Target, a carrier domain-containing protein from Actinomycetes (possibly a single domain of it): MAQDATARTDEITEKVTSFIRERFLDGDPQGELDETTPLLEWGVLNSLNTVVLLNYVRTDLGVTVPPRKINARDLKNIRNISEMIRKIAAESAA

Starting binder, a nanobody (VHH) of 122 residues: QVQLQESGGGSVQAGGSLKLSCAASGRFFRALVIGWFRQAPGQDREFVATISRSGSTDYADSVKGRFTISRDNAKNTGYLQMNSLKPEDTAVYYCAAQFQEPSDDESLYNYWGQGTQVTVSS

Co-folded model of the target and the binder:
Amino acid sequence: MAQDATARTDEITEKVTSFIRERFLDGDPQGELDETTPLLEWGVLNSLNTVVLLNYVRTDLGVTVPPRKINARDLKNIRNISEMIRKIAAESAA
Amino acid sequence: QVQLQESGGGSVQAGGSLKLSCAASGRFFRALVIGWFRQAPGQDREFVATISRSGSTDYADSVKGRFTISRDNAKNTGYLQMNSLKPEDTAVYYCAAQFQEPSDDESLYNYWGQGTQVTVSS
Repeated sequence: MAQDATARTDEITEKVTSFIRERFLDGDPQGELDETTPLLEWGVLNSLNTVVLLNYVRTDLGVTVPPRKINARDLKNIRNISEMIRKIAAESAA
Repeated sequence: QVQLQESGGGSVQAGGSLKLSCAASGRFFRALVIGWFRQAPGQDREFVATISRSGSTDYADSVKGRFTISRDNAKNTGYLQMNSLKPEDTAVYYCAAQFQEPSDDESLYNYWGQGTQVTVSS
């Protein structure tokens, strides 16, 4: 139970990171992406490709982010995106 | 964040050549789309050329066949080779960059250099 929750937490961050790396950053072969990279501020994310990311989250991670919960603070970087997804996933499991 | 610095501007006689460089600092250069824009005194800034992350290029009609945009990912640098220069090419040339699709719309570029002067005398 606790180990499964930890594995899902690691999986969420890993899958979000890999998606952003491959889809928006040309594979980032120099490994410059980290979980604090300011995606919105730098223009890596915008309103259009945020929809692409959240659709990936819905289809691949099984987590639907309601439009009312989407905000710039939660989309700032991978750490915040992952925390938002984990919170919503935990709410659905309850 | 990405910072851009142009170099290679100067004065040349009509028919001459110049090569501009755009040195980028910061992360994710390989993912950047690079563009060149120019602004003559009293005119709006205009699109010159753009190069995608994969190397696909596009040019304004006024420079096709004379200018070549390129990039060197190992040096984090974009280039604009300008041949057969005309007096009407006189302008401040700006390097610009962004993480989305290539475009001739300057409003889509997030990062800009300070510009380099190109002067072509007749």

The site is mostly loop. It combines the target's nonpolar Leu25, Leu33 and Val44 and its helical Trp42 with the acidic Asp26, Asp28 and Glu32. Residues are numbered sequentially along each chain, not by an antibody scheme. All structures and changes in binding described here come from computation, not experiment.

In the starting binder's CDR1, Phe28 lies against target Leu25, Asp28, Glu32, Leu33, Thr37 and Trp42. Binder Arg27 and Arg30 form salt bridges with target Asp34 and Asp26, respectively. In CDR3, Phe99 rests on target Leu25, Gly43 and Val44, while binder Gln100 and Tyr111 hydrogen-bond to the target backbone between Trp42 and Val44. Each candidate is made from the best design so far, the incumbent, and compared with it.

## Candidate 1: R53N/F99M

R53N/F99M is expected to reduce affinity sharply. In the incumbent, Arg53 of CDR2 leans on target Asp26, and binder Phe99 covers the target's Leu25, Gly43 and Val44. With a shorter side chain at 53 and a flexible one replacing the ring, the binder cannot be placed reliably. Either edit could be responsible.

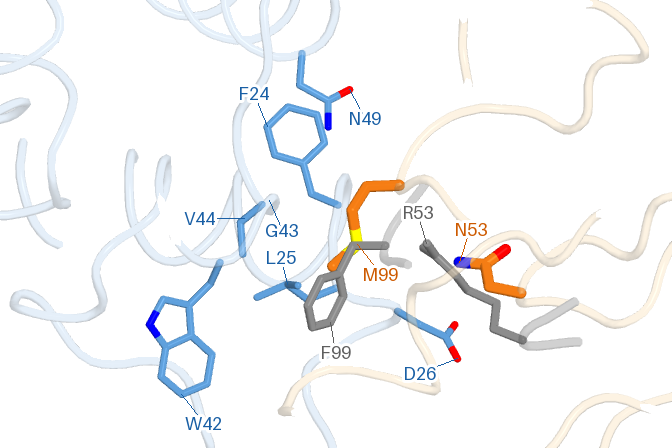
F99M and R53N, with old side chains in gray, new ones in orange and target residues, including Leu25, Asp26 and Val44, in blue. The close-ups each come from a single predicted structure, whose polar contacts are dashed; the discussion ignores those that don't recur across predictions.

## Candidate 2: Q98G

Q98G is expected to hurt. Neither glutamine nor glycine at this CDR3 position touches the target steadily, yet binder Gln100 loses its hydrogen bonds to the backbone of target Gly43 and Val44, and binder Arg27 loses its salt bridge. Glycine may loosen the loop that presents Gln100.

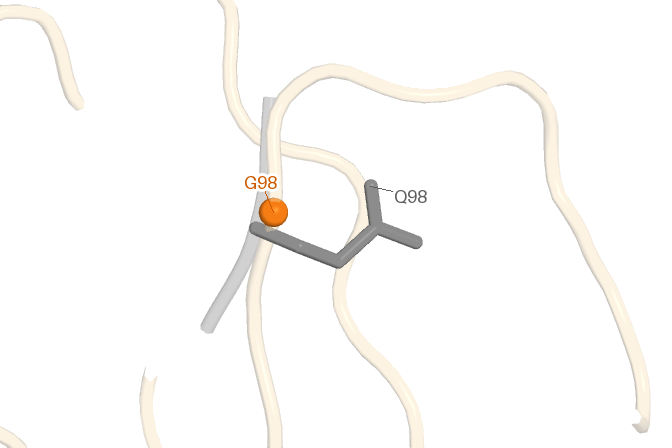
Q98G, with no target residue near enough to draw.

## Candidate 3: R27L/R53K/Y111F

With R27L/R53K/Y111F the modelled interface improves, and all three edits are carried forward. Binder Leu27 still lies against target Glu32 and Trp42, but gives up arginine's hydrogen bond and salt bridge. Binder Phe111 stays on Trp42 without tyrosine's bond to its backbone, and Lys53 leaves target Asp26 to graze Phe24. Nonpolar contact around the tryptophan may be worth more than these polar bonds, though no edit is tested separately here.

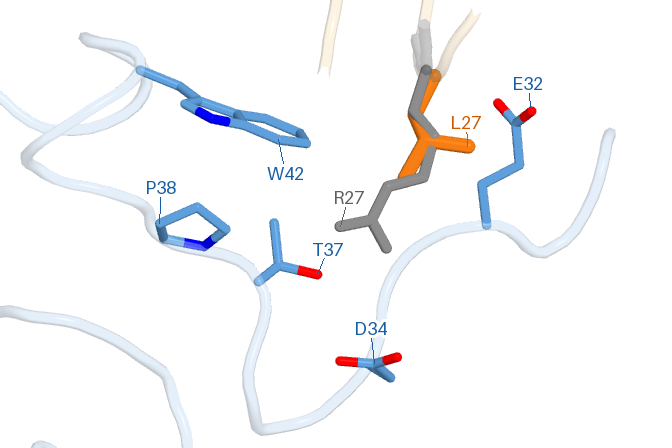
R27L beside target Glu32, Asp34 and Trp42.

## Candidate 4: F99S/F111Y

The modelled interface deteriorates badly under F99S/F111Y. Both binder phenylalanines touch target Trp42 in the incumbent, and Phe99 also reaches Leu25, Gly43 and Val44. No dependable binding mode remains. Serine is probably too small and polar to cover that surface, but the restored tyrosine may contribute too.

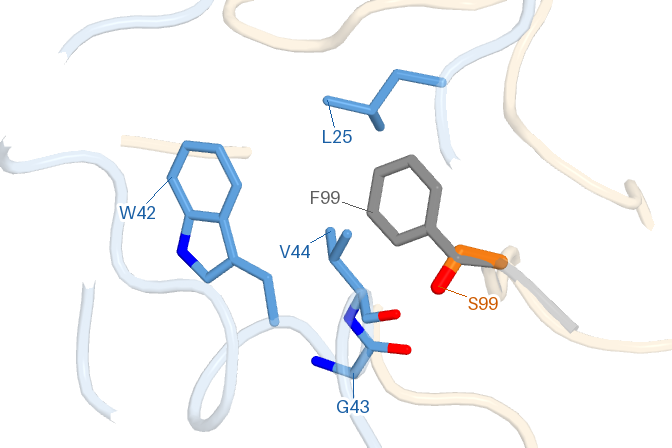
F99S laid onto the incumbent's pose, with target Leu25, Trp42, Gly43 and Val44.

## Candidate 5: G26S/A31T

G26S/A31T is expected to hurt considerably. Binder Gly26 only brushes target Glu32, and binder Ala31 sits against target Leu25. After the edits, the nanobody's position is uncertain. Serine could restrict the CDR1 backbone, or branched threonine could crowd the leucine.

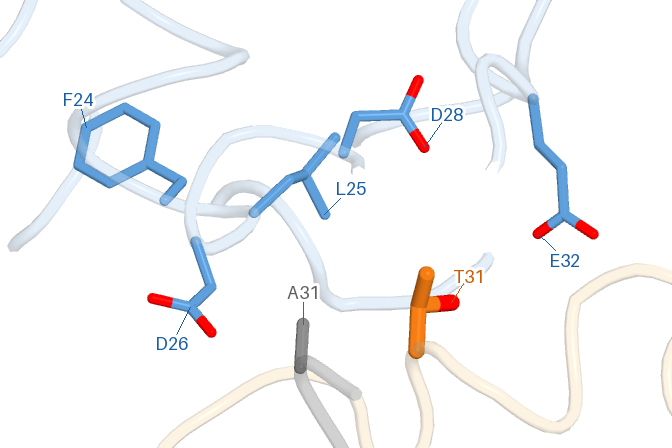
A31T near target Phe24, Leu25 and Asp26.

## Candidate 6: F28L/R30H/F99I

For F28L/R30H/F99I, a large drop in affinity is expected. The binder trades the rings that meet target Leu25 and Trp42 for smaller branched side chains, and loses the arginine paired with target Asp26. Histidine, mostly neutral, is a poor substitute in a salt bridge. No convincing complex forms, and the three effects cannot be separated.

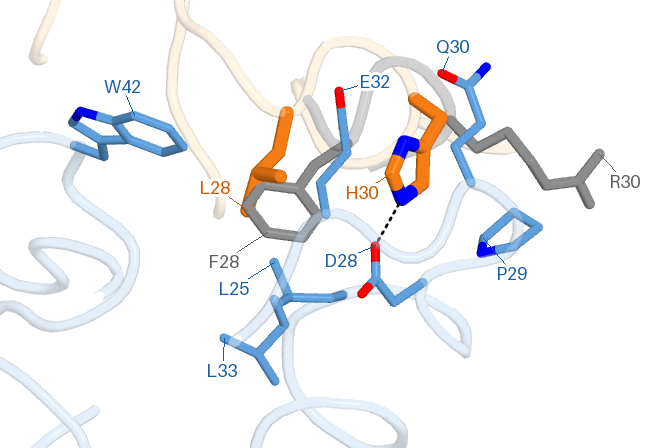
F28L and R30H among target Leu25, Pro29, Glu32, Leu33 and Trp42.

## Candidate 7: L27R/F28R

L27R/F28R is expected to reduce affinity greatly. Two nonpolar binder residues that touch target Glu32 and Trp42 become charged, and the model finds no settled arrangement. Despite the acidic surroundings, arginine at 28 may be ill suited to target Leu25 and Leu33. Arginine at 27 is at least compatible with docking in the starting design.

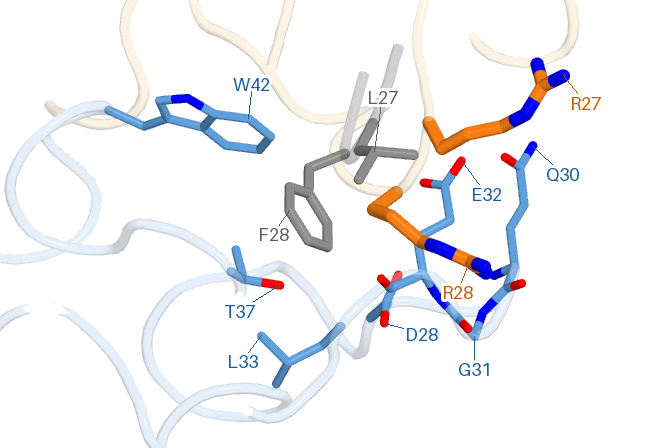
F28R and L27R laid onto the incumbent's pose, near target Asp28, Glu32, Leu33 and Trp42.

## Candidate 8: F99Y

F99Y is expected to enhance affinity, and this candidate becomes the incumbent. Binder Tyr99 keeps a ring against target Trp42, Gly43 and Val44 but no longer reaches Leu25, and binder Phe28 loses its backbone hydrogen bond to target Glu32. The gain belongs to this one edit, although the contacts do not explain it.

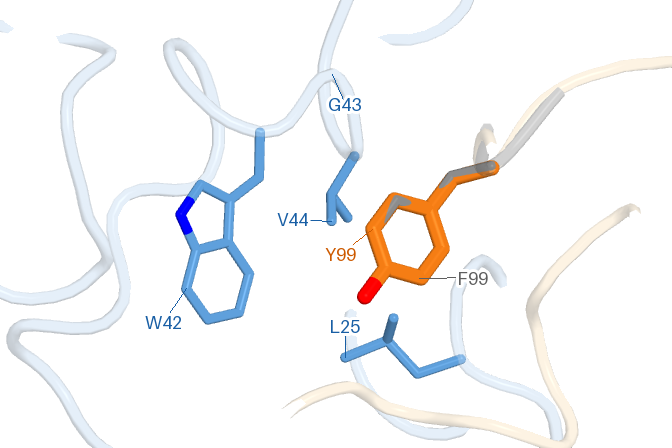
F99Y with target Leu25, Trp42, Gly43 and Val44.

## Candidate 9: G26K/L27R/F28H

With G26K/L27R/F28H, the modelled interface deteriorates severely. All three binder positions border target Trp42, with Gly26 only just in reach. The edits add two positive charges and a smaller, more polar ring, leaving no trustworthy placement. This stretch may have become too polar for the tryptophan and nearby leucines.

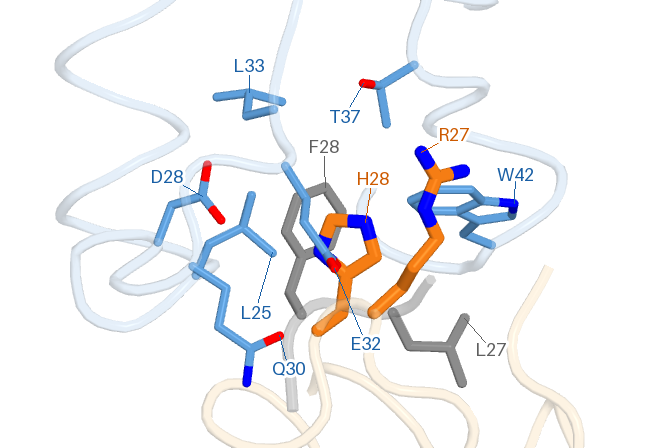
F28H and L27R near target Leu25, Glu32, Leu33 and Trp42.

## Candidate 10: F28G

F28G is expected to hurt greatly. Glycine removes the whole binder side chain that spans target Leu25, Asp28, Glu32, Leu33, Thr37 and Trp42, and the complex is no longer well defined. This single edit shows how much the model depends on Phe28, probably for its packing, though added loop flexibility could also matter.

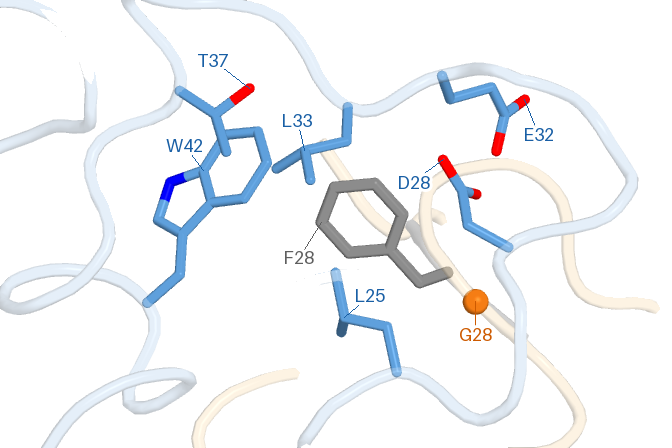
F28G amid target Leu25, Asp28, Glu32, Leu33, Thr37 and Trp42.

## Candidate 11: F28L/K53F

A steep loss of affinity is expected from F28L/K53F. Binder Lys53 scarcely reaches target Phe24, whereas binder Phe28 is extensively engaged, so leucine is the likelier reason that docking becomes unreliable. It is nonpolar but may not fill the ring's space. A bulky residue at 53 could also interfere.

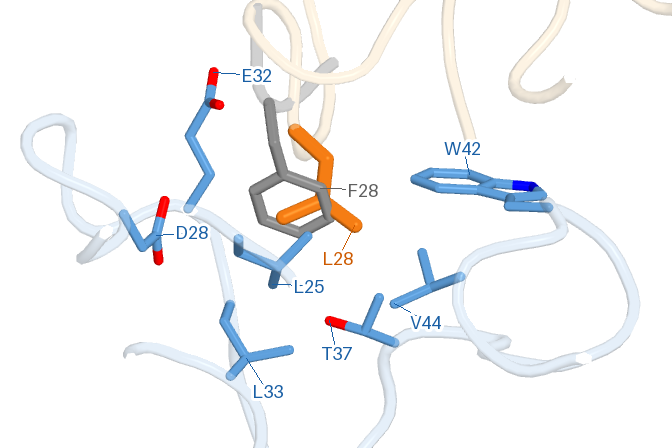
F28L with target Leu25, Leu33, Trp42 and Val44.

## Candidate 12: F28L/Q100S

F28L/Q100S makes the modelled interface deteriorate markedly. In the incumbent, binder Gln100 hydrogen-bonds to target Asn46 and to the backbone of Gly43 and Val44. Serine is probably too short to do the same, but the Phe28 ring disappears as well, so the lack of a clear binding mode cannot be assigned to either edit.

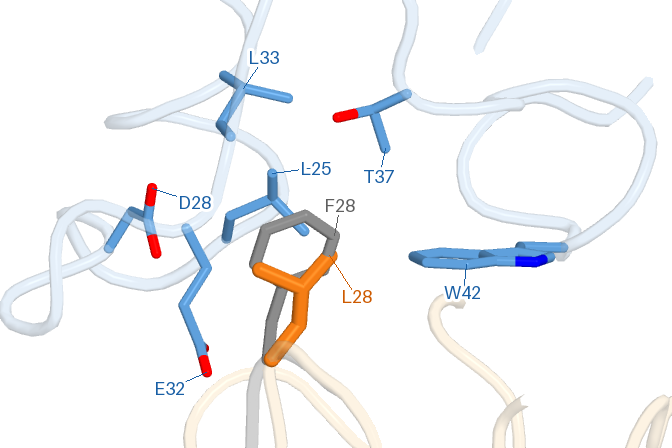
F28L facing target Leu25, Glu32, Leu33 and Trp42.

## Candidate 13: G26F/Y99I/Q100S

G26F/Y99I/Q100S is expected to reduce affinity heavily. CDR3 loses both the ring and the amide that address target Gly43 and Val44, while CDR1 gains bulk near target Glu32 and Trp42. Any of these could explain why the binder finds no secure position.

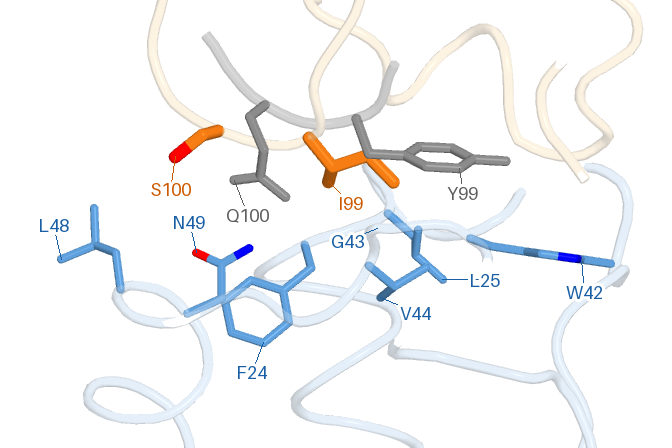
Y99I and Q100S near target Trp42, Gly43 and Val44.

## Candidate 14: A31S/F111Y

A31S/F111Y is expected to hurt substantially. Binder Ser31 keeps alanine's contact with target Leu25 and adds hydrogen bonds to that residue's backbone and to Asp26. Binder Tyr111 bonds to the backbone of target Trp42, and other contacts with Glu32 and Asp26 appear. However, binder Arg30 loses its salt bridge to Asp26 and its contact with target Pro29. New hydrogen bonds need not be a net gain, since polar groups must shed water to make them.

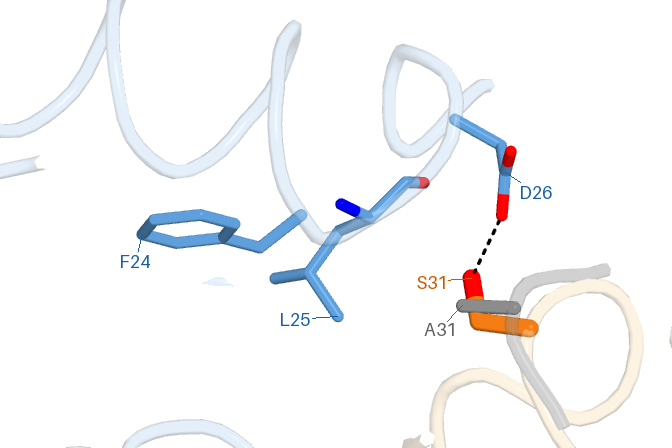
A31S beside target Phe24, Leu25 and Asp26.

## Candidate 15: A31S/N110V

A31S/N110V is expected to help, and both edits are kept. Binder Ser31 again bonds to target Leu25 and Asp26, and the salt bridge to Asp26 passes from binder Arg30 to Lys53. Binder Phe28 regains its backbone bond to target Glu32, while Gln100 loses its bond to target Val44. In CDR3, valine replaces a polar amide against target Trp42, plausibly a better match for the indole. Since candidate 14 shares A31S, the difference between them lies at binder positions 110 and 111.

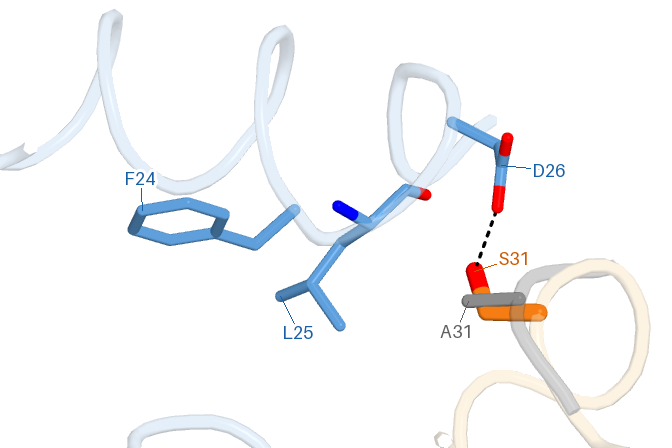
A31S with target Phe24, Leu25 and Asp26.

## Candidate 16: L27R/Y99F/F111Y

Under L27R/Y99F/F111Y, which restores three starting residues, the modelled interface deteriorates sharply. Binder Arg27 bonds to the backbone of target Glu32, and Phe99 reaches target Leu25 again. Binder Tyr111 bonds to the backbone of target Trp42, but neither it nor Val110 now lies against that residue, a loss that may outweigh the new bonds. Binder Arg30 also leaves target Pro29, and framework Asn76 loses a hydrogen bond to target Gln30.

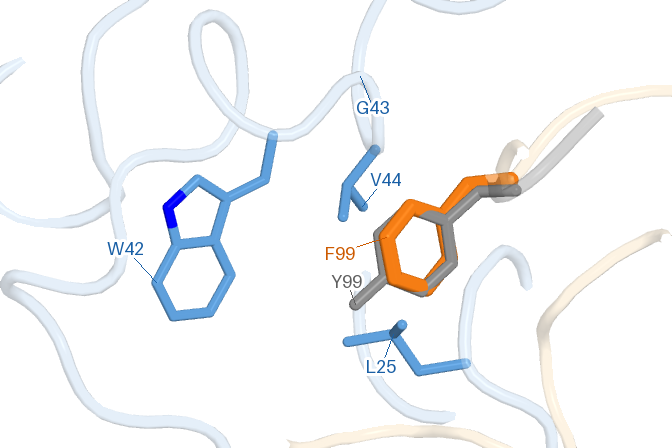
Y99F beside target Leu25, Trp42, Gly43 and Val44.

## Candidate 17: L27H/S31P

L27H/S31P is expected to reduce affinity by a wide margin. Proline cannot reproduce binder Ser31's hydrogen bonds to target Leu25 and Asp26 and may distort CDR1, while histidine offers target Trp42 a more polar partner than leucine. The resulting complex is too uncertain to show which matters more.

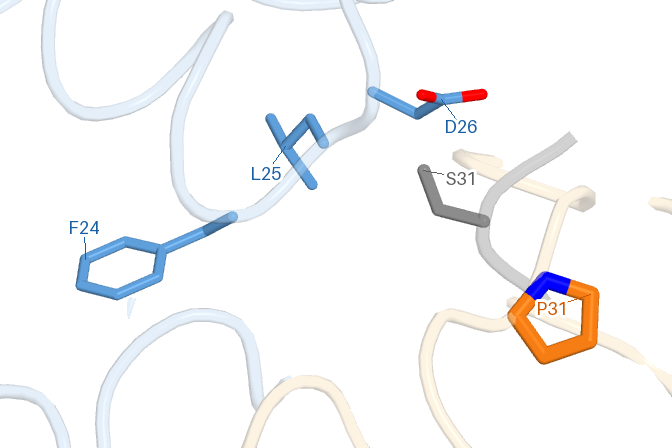
S31P near target Phe24, Leu25 and Asp26.

## Candidate 18: F28L/R30F/Y99L

With F28L/R30F/Y99L, predicted affinity falls steeply. Leucines replace two binder rings that touch target Trp42, and phenylalanine removes the binder's positive charge beside target Asp26 and Pro29. No credible docking emerges. This fits a preference for aromatic residues at 28 and 99 without isolating either.

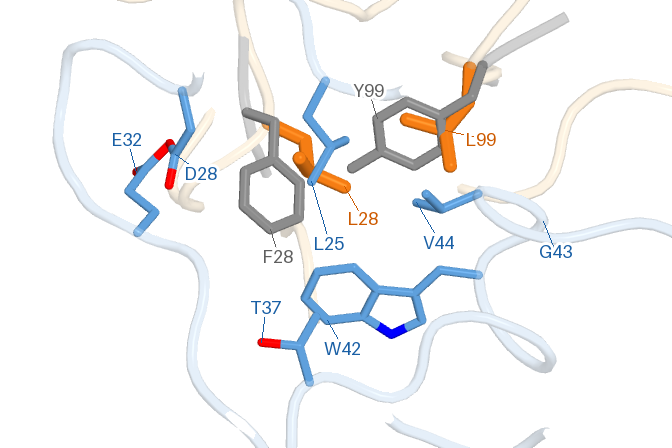
F28L and Y99L laid onto the incumbent's pose, with target Leu25, Glu32, Trp42 and Val44.

## Candidate 19: L27R/Y99F

L27R/Y99F is expected to hurt. Binder Arg27 gains a salt bridge to target Asp34 and hydrogen bonds to Thr37 and the Glu32 backbone. Binder Phe99 and Gln100 recover their contacts with target Leu25 and Val44, respectively, but the links from binder Arg30 to target Pro29 and from binder Asn76 to target Gln30 disappear. Candidate 16 differs only by F111Y and loses more, which points to a cost for tyrosine at 111 in this setting.

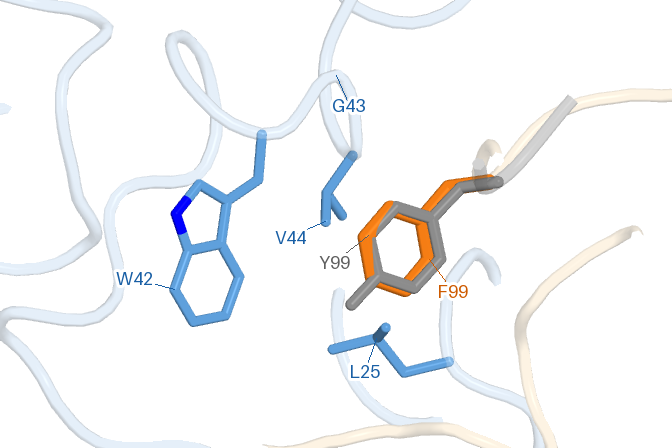
Y99F with target Leu25, Trp42, Gly43 and Val44.

## The resulting design

Candidate 15 is the best overall and is expected to bind far better than the starting nanobody. It carries R27L/A31S/R53K/F99Y/N110V/Y111F, and its interface is predicted with confidence.

Final sequence: QVQLQESGGGSVQAGGSLKLSCAASGLFFRSLVIGWFRQAPGQDREFVATISKSGSTDYADSVKGRFTISRDNAKNTGYLQMNSLKPEDTAVYYCAAQYQEPSDDESLYVFWGQGTQVTVSS

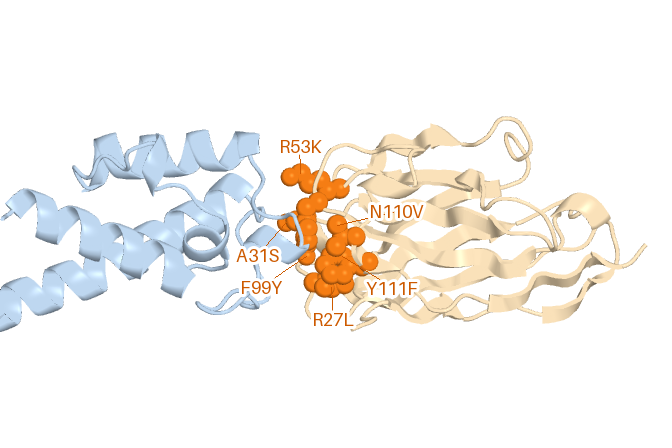
The whole final complex, with the target in pale blue, the binder in pale orange and side chains that differ from the start as orange spheres.

## What this target wants

The predictions favor two aromatic anchors on the binder: Phe28 among target Leu25, Leu33 and Trp42, and Tyr99, preferred to phenylalanine, over target Trp42, Gly43 and Val44. They also favor nonpolar company for Trp42 from binder Leu27, Val110 and Phe111, although these arrive in combined edits.

Polar contacts complete the favored interface. Binder Gln100 reaches target Asn46 and the Gly43 backbone, the small binder Ser31 bonds to target Asp26 and the Leu25 backbone, and binder Arg30 and Lys53 place positive charge beside Asp26.

The predictions disfavor glycine at binder positions 28 and 98, and tyrosine at 111. Every candidate that replaces Phe28, removes the ring at 99, shortens Gln100, enlarges Gly26 or puts threonine or proline at 31 is predicted to bind much worse, though nearly all carry other edits too. Extra hydrogen bonds and salt bridges do not reliably raise predicted affinity here, so the safer choice is to preserve the aromatic and nonpolar packing around target Trp42.